Interviewer: The target is peptide deformylase from the Parcubacteria group: MTTLQTIQEPNYPLRDRSLSVKPKNDNFLYLKDLCDTMRDTMRFLDGIGIAAPQIGESKRIFLIETSLFPDIAIPSDVFINPKILKRSFKQTSGEEGCLSVKGMYGTVKRAKTVTLEAYDINGEKFKLKASDLLARVFQHETDHLEGILYIDKALPSSLHIYIKSEEYDK

The starting design is a 69-residue minibinder: MKRRLSPDARAFLRSAERRFDVSLIPEDSSQEEALEAMTRAFGNSPSPEARRLLRLFRSYIENGNVFRF

Computed backbone of the complex, before any changes:
């Protein structure tokens, strides 16, 4: 397995709006390879989500580490052309970090509950209502597809650096 | 002395307990105690998923009680 890294802010294409994946796509083998690469990268970096722009692909795709959510029937770990259909008015604050903003963390307010619609790798549509951490992850990953990073939404006073000594390069 | 489990960490560990039918956290477990329990239960597990869950919990603690999105 090839070790992968994510593109770091402020580098292209993190700030671009990602392009829709077409439903009739002759590039199935390419999309599968892309999703497998994203999954391997997410897992190598101990992430719980990853969006395609973070590996240099401006496509509307994200993945979730679904093993964290055993009480939720999640049809796929691949989310193609995701759309948040509904957000609760009620919000929660939570700590967020990002594979593309290494060592930075902050507190972000997100809707407590969302309803998300997406397509899986086989082009089948599904809808999922999510709360709390899963809702937070869905909103975070969806923002990536709009070129929005959590640092744009974090409470400014909450932004801080937390770097393990082994990860600090000088 | 010992750091408390956050609500997110507790939910994560309960998820692991359910998935693998194991006991990891009694009431009042510290983060250190939970990590020791996860390491004993999953550190040499033949299950890649179990080893991945241990890695994610360790990473969560090492990053100051936050997941990397």
């Amino acid at each position: 397995m090839t070790t992968l890294q994510t593109i770091q802010e402020p580098n292209y294409p993190l700030r671009d709006r990602s392009l829709s994946v077409k439903p009739k796509n002759d590039n199935f083998l390419y999309l599968k390879d892309l999703c497998d690469t994203m999954r391997d990268t997410m897992r190598f970096l101990d992430g719980i989500g990853i969006a395609a722009p973070q590996i240099g692909e401006s496509k509307r795709i994200f993945l979730i580490e679904t093993s964290l959510f055993p009480d939720i029937a999640i049809p796929s770990d691949v989310f193609i052309n995701p759309k948040i259909l509904k957000r609760s008015f009620k919000q929660t604050s939570g700590e967020e970090g990002c594979l593309s903003v290494k060592g930075m963390y902050g507190t972000v307010k997100r809707a407590k509950t969302v309803t998300l619609e997406a397509y899986d790798i086989n082009g089948e549509k599904f809808k999922l209502k999510a709360s709390d951490l899963l809702a937070r992850v869905f909103q975070h990953e969806t923002d990536h597809l709009e070129g929005i990073l959590y640092i744009d939404k974090a409470l400014p006073s909450s932004l801080h650096i937390y770097i393990k000594s082994e990860e600090y390069d000088k | 002395m010992k750091r408390r489990l956050s609500p997110d960490a507790r939910a994560f560990l309960r998820s692991a307990e359910r998935r693998f039918d194991v006991s990891l956290i009694p009431e009042d477990s510290s983060q250190e105690e939970a990590l020791e329990a996860m390491t004993r239960a999953f550190g040499n597990s033949p299950s890649p998923e179990a080893r991945r869950l241990l890695r994610l919990f360790r990473s969560y603690i090492e990053n100051g009680n936050v997941f990397r999105f």

How does it sit?

Designer: The structures are computed rather than measured, as is every gain, loss or tie in binding. The binder's first helix lies against target L68, P70 and D71, and its third runs past target D46, S67 and L68. Its tail ends in F69, which sits among target E96, L133, R136, V137 and H140 and makes backbone hydrogen bonds with target G97 and L99.

Interviewer: The first mutant combines S15A and R55I. Binder S15 rests on target P70, while R55 forms a salt bridge with target D46 and hydrogen-bonds to the target's F44 backbone. How does it compare with the start?

Designer: It probably outperforms it, and both edits carry forward. A15 stays on target P70, I55 only grazes D46, and binder N63 loses its hydrogen bond to target Y105. Alanine may help by favoring the helix, but neither edit is isolated, and the lost contacts don't explain a gain.

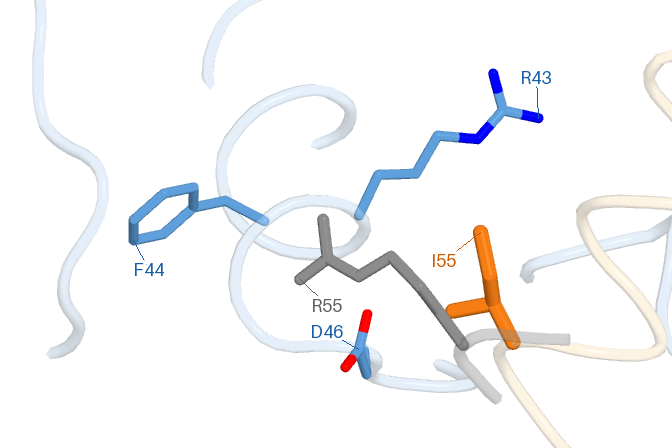
R55I near target R43, F44 and D46, with the old side chain gray, the new one orange and target residues blue. Here and below, any dashes link polar atoms that lie close in one sampled model; the description keeps to bonds found in a majority of the models.

Interviewer: Next come A15L, L53F and I55V. A15 touches target P70, L53 skims target S67, L68 and P70, and I55 grazes D46. Does this mutant enhance binding?

Designer: No, predicted binding falls sharply. L15 keeps target P70, F53 leans on S67 and V55 still grazes D46, while the binder's tail loses contact with target L68 and G97. The bulkier residues may shift how the binder sits.

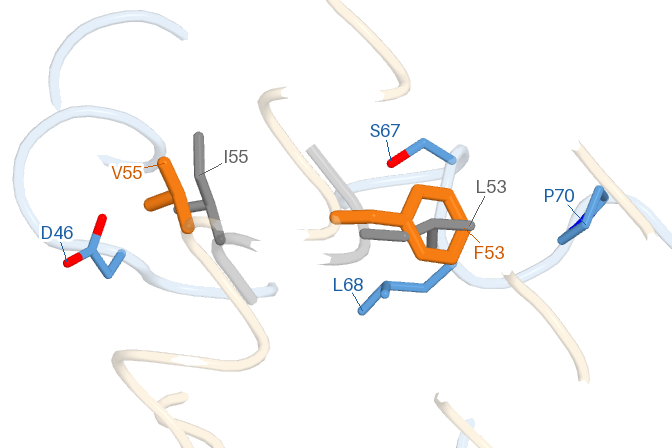
L53F and I55V with target D46, S67, L68 and P70.

Interviewer: Consider L56V, N63R and F69R. L56 lies against target D46 and L68, N63 brushes target Y105 and Y162, and F69 fills its pocket. Where does this mutant land?

Designer: Far below the best design so far, by prediction. V56 loses target D46, and R63 meets target K164. R69 keeps the backbone bonds but brings a positive charge close to target R136. Repulsion is a plausible cause, though the other edits may contribute.

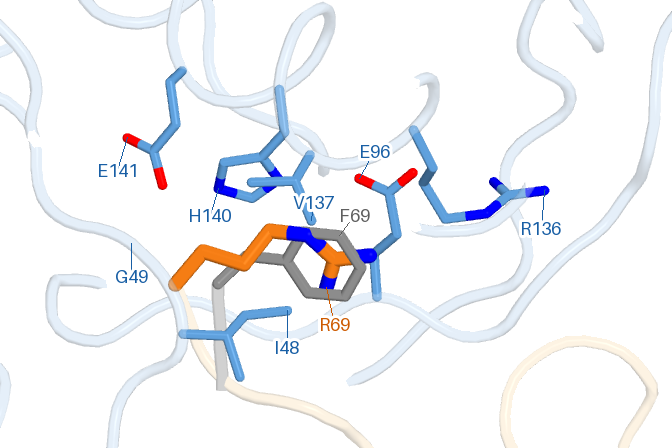
F69R among target I48, E96, R136, V137 and H140.

Interviewer: How would F69M alone change the interaction? The ring touches target I48, E96, G97, L133, R136, V137 and H140.

Designer: It is predicted to strengthen it, so M69 stays. Methionine gives up close packing with target G97 and L133 but keeps the rest, including the backbone bonds, and binder A15 gains target D71. A flexible, uncharged side chain may fit this pocket more comfortably than a rigid ring.

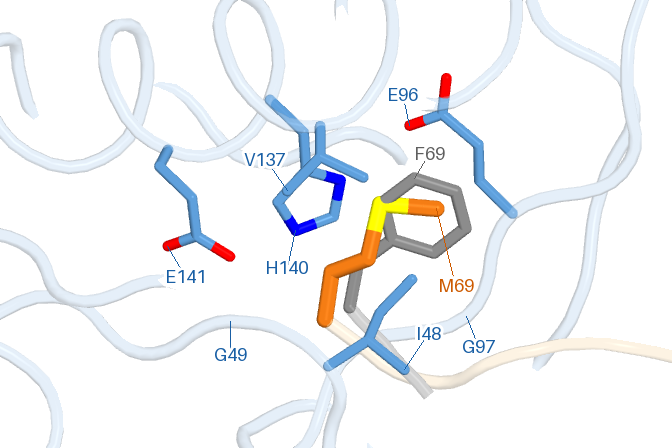
F69M among target I48, E96, G97, V137 and H140.

Interviewer: Could R3I, F12V and S29T give a tighter hold? F12 rests on target L68, and the other two have no lasting target contact.

Designer: Yes, the modelled hold is tighter, and all three carry forward. V12 still meets target L68, I3 and T29 remain out of contact, and binder D8 now reaches target L133. The smaller valine may let the first helix settle closer, but it can't be credited alone.

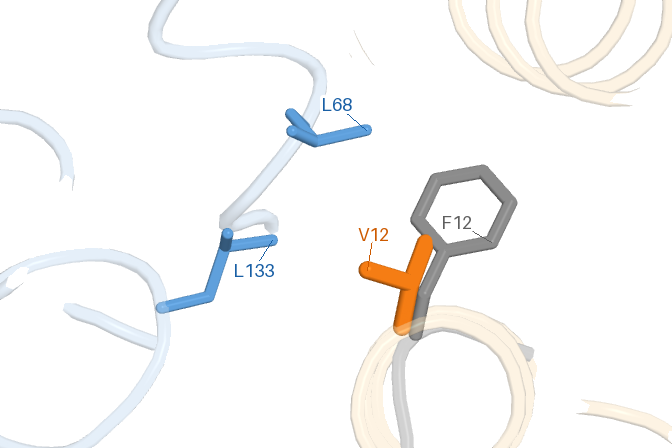
F12V with target L68 and L133.

Interviewer: Binder L53 now sits against target L68 and P70. How does L53R compare with the best design so far?

Designer: It probably underperforms by a wide margin. Arginine hydrogen-bonds to the target's S67 backbone and keeps L68, but loses P70, and binder D8 ends up near the like charge of target D132. A long, charged side chain seems poorly suited to this nonpolar patch.

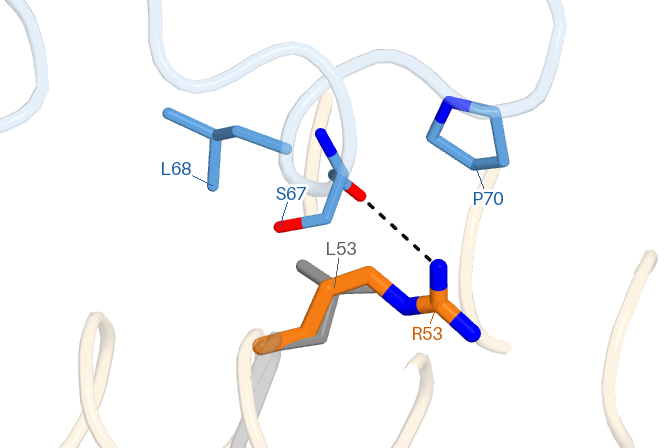
L53R with target S67, L68 and P70.

Interviewer: Do D8S and P48A enhance binding? D8 touches target L133, while P48 has no regular partner on the target.

Designer: No, they reduce predicted binding. Neither new residue keeps a target contact, although binder N63 gains a backbone hydrogen bond to target Y105. Losing L133 may matter, but so may replacing a proline that could help shape the third helix.

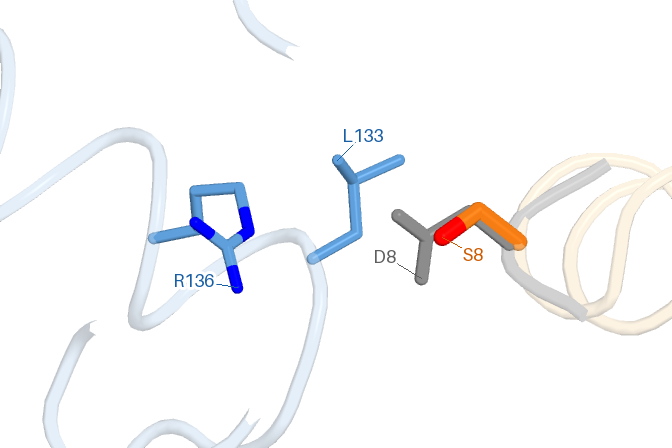
D8S with target L133 and R136.

Interviewer: Where do A11E, L53I and E62D land together? A11 is clear of the target, and L53 touches target L68 and P70. E62 has a salt bridge to target K164 and a backbone hydrogen bond with target Y162.

Designer: On par in the predictions, so nothing is adopted. E11 hydrogen-bonds to the target's L133 backbone but sits near negatively charged D132. I53 touches target S67 and P70, and D62 only brushes Y162 and K164. These changes may offset each other or simply matter little.

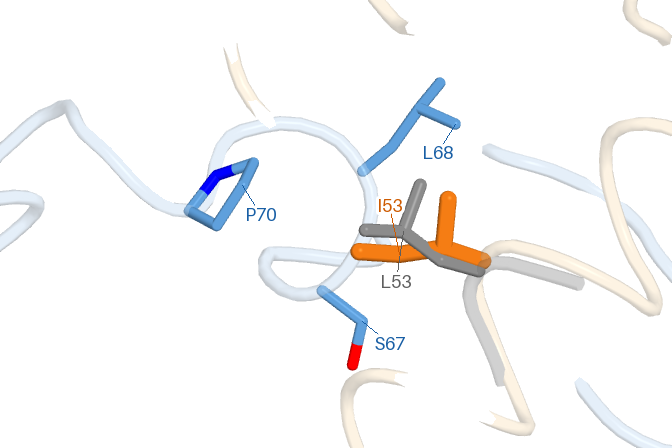
L53I with target S67, L68 and P70.

Interviewer: How would E62D alone change things, given those bonds from E62 to target Y162 and K164?

Designer: It likely wouldn't change binding. The shorter aspartate keeps the salt bridge to target K164, while the Y162 bond goes, which suggests that bond is dispensable.

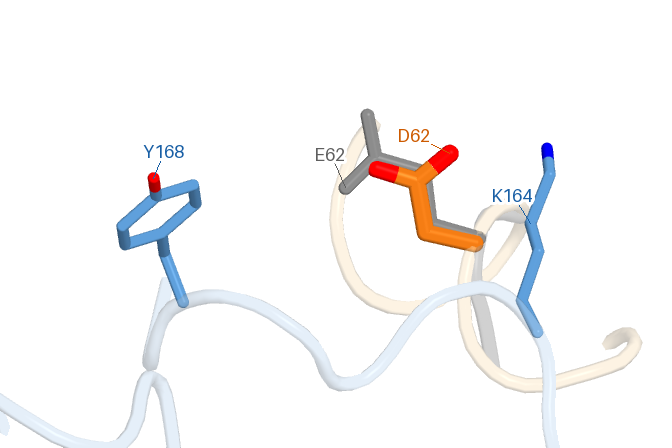
E62D with target K164 and Y168.

Interviewer: Could A11E, S59A and E62D tighten the hold? A11 has no partner, S59 lies against target D46, and E62 bonds to target Y162 and K164.

Designer: No, the predicted hold stays similar. E11 again bonds to the target's L133 backbone near D132, D62 pairs with K164, and A59 still touches D46. The serine hydroxyl appears unnecessary in this combination.

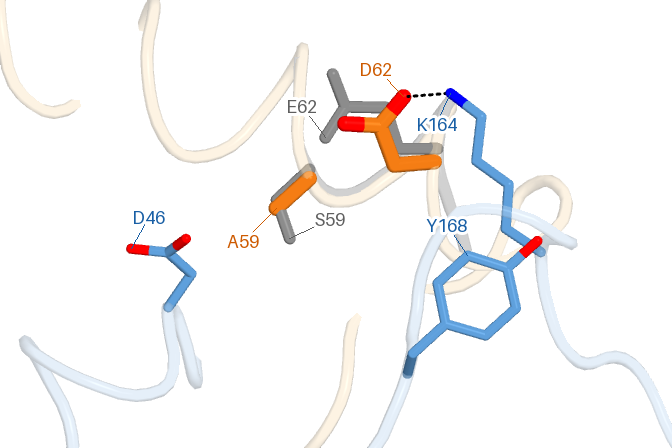
E62D and S59A with target D46, K164 and Y168.

Interviewer: Binder E49 rests on target S67. How does E49V compare with the best design so far?

Designer: It probably matches it. Valine keeps the S67 contact, and binder N63 picks up a backbone hydrogen bond to target Y105. This position seems not to need a charge.

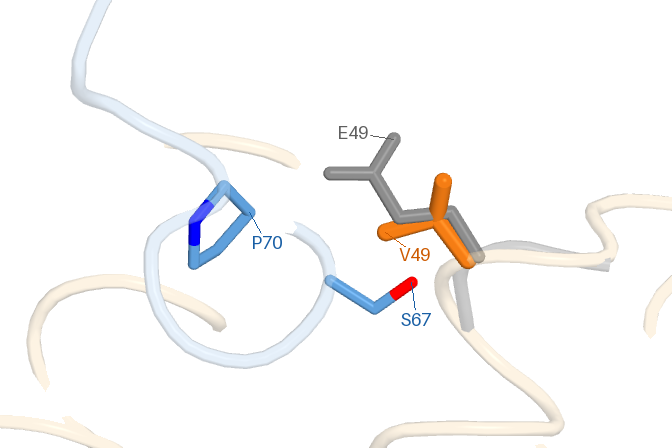
E49V with target S67 and P70.

Interviewer: Binder A16 just skims target P70. Does A16M enhance binding?

Designer: No, it greatly reduces predicted binding. Methionine also just skims P70, so the contacts offer no explanation. The larger side chain might disturb the packing of the binder's own helices.

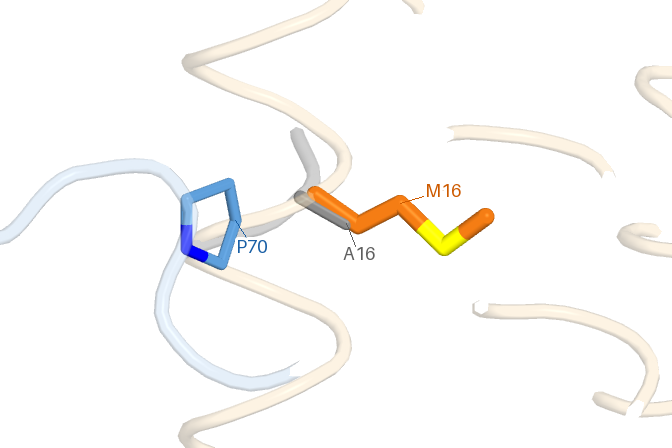
A16M beside target P70.

Interviewer: R18 forms a salt bridge with target D71, and L56 lies against target D46 and L68. Where does a mutant with R18G and L56H land?

Designer: It is predicted to land far below the best design so far. G18 loses the bridge. H56 keeps its neighbors and adds target G47, I48 and E65, while binder R52 loses its bonds to target R43 and D46. Glycine may loosen the helix, or the polar ring may crowd a spot suited to leucine.

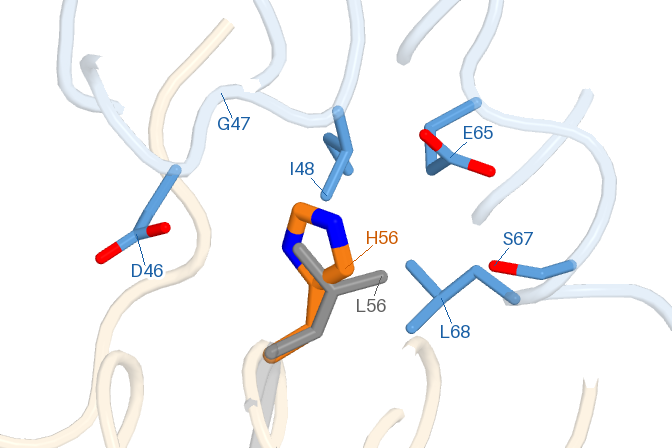
L56H among target D46, G47, I48, E65, S67 and L68.

Interviewer: How would D8S with E49A change the interaction? D8 touches target L133, and E49 touches target S67.

Designer: It would weaken it greatly, according to the prediction. S8 loses target L133, and A49 hardly reaches S67. Both mutants containing D8S fare worse, which casts suspicion on that edit without isolating it. Position 49 may also need more bulk than alanine offers.

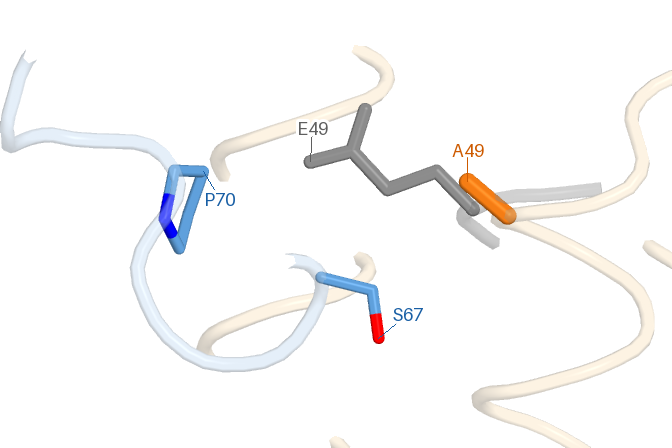
E49A with target S67 and P70.

Interviewer: E62R reverses the charge of the residue bonded to target Y162 and K164. Could it give a tighter hold?

Designer: No, the computed hold stays similar. Arginine makes only glancing contact with target D46, Y162 and K164. Even the salt bridge, then, appears to contribute little.

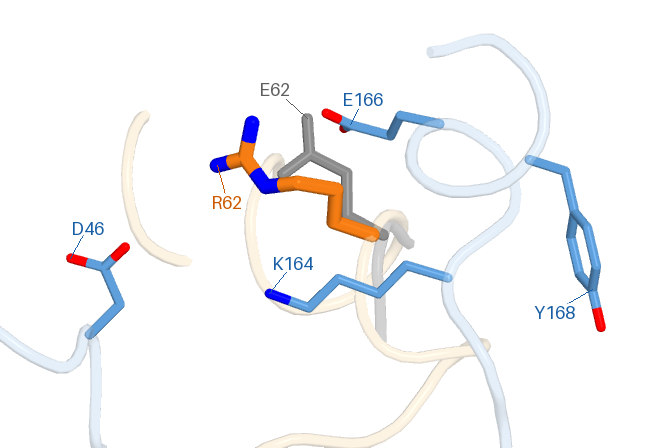
E62R with target D46, K164, E166 and Y168.

Interviewer: How does L53I with E62D compare with the best design so far? L53 meets target L68 and P70, and E62 meets target Y162 and K164.

Designer: It probably matches it. I53 trades target L68 for S67 and keeps P70, D62 retains the K164 bridge, and binder A15 loses target D71. Since E62D alone is neutral, isoleucine looks acceptable at 53, probably because it shares leucine's size and nonpolar character.

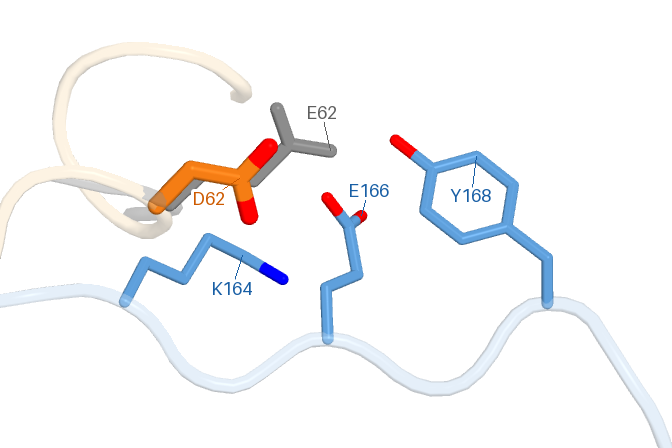
E62D with target K164, E166 and Y168.

Interviewer: Do I55H, E62L and N63V enhance binding? I55 grazes target D46, E62 bonds to target Y162 and K164, and N63 brushes target Y105, Y162 and K164.

Designer: No, predicted binding drops. H55 and binder S59 hydrogen-bond to target D46, L62 moves onto target Y168, and V63 stays in light contact. Binder R52 gains a salt bridge to target E65, and binder R68 swaps target L99 for G97. The added bonds bring no net gain, and the contacts don't single out a cause.

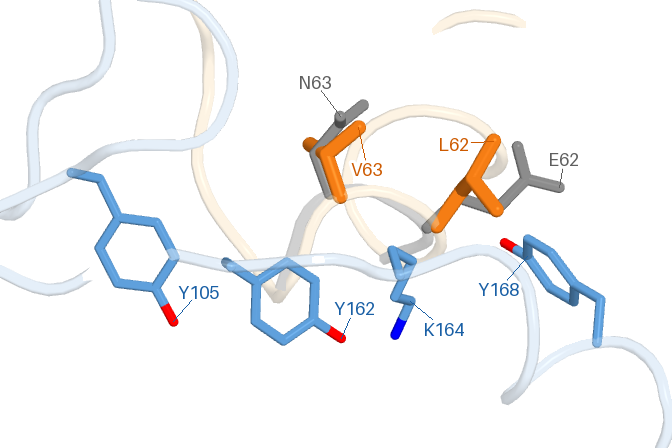
E62L and N63V with target Y105, Y162, K164 and Y168.

Interviewer: Which design is best overall?

Designer: The one carrying R3I, F12V, S15A, S29T, R55I and F69M. It is predicted to bind far better than the start, with a confidently modelled interface: MKIRLSPDARAVLRAAERRFDVSLIPEDTSQEEALEAMTRAFGNSPSPEARRLLILFRSYIENGNVFRM

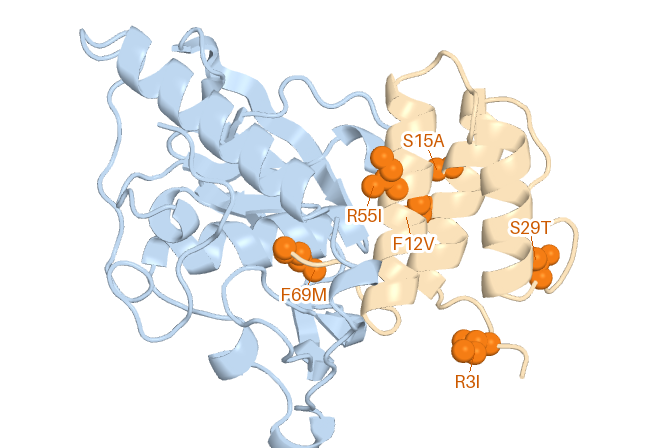
The final complex, with the target pale blue, the binder pale orange and side chains that differ from the start as orange spheres.

Interviewer: What does this target want from a binder?

Designer: The predictions favor a tail whose backbone bonds to target I48, G97 and L99, with binder V66, F67 and R68 against the surface and a flexible, nonpolar methionine at 69. They favor modest nonpolar side chains around target L68 and P70: valine at binder 12, alanine at 15 and 16, leucine or isoleucine at 53, and leucine at 56. Binder R18 and R52 supply salt bridges to target D71 and D46, and D8 touches target L133, though none is tested alone. Binder position 49 accepts glutamate or valine, and 62 accepts either charge.

The clearest things to avoid are arginine at binder 53 and methionine at 16. Combined edits also count against arginine at 69, phenylalanine at 53, valine or histidine at 56, glycine at 18 and serine at 8. Overall, the predictions favor a comfortable fit over extra hydrogen bonds.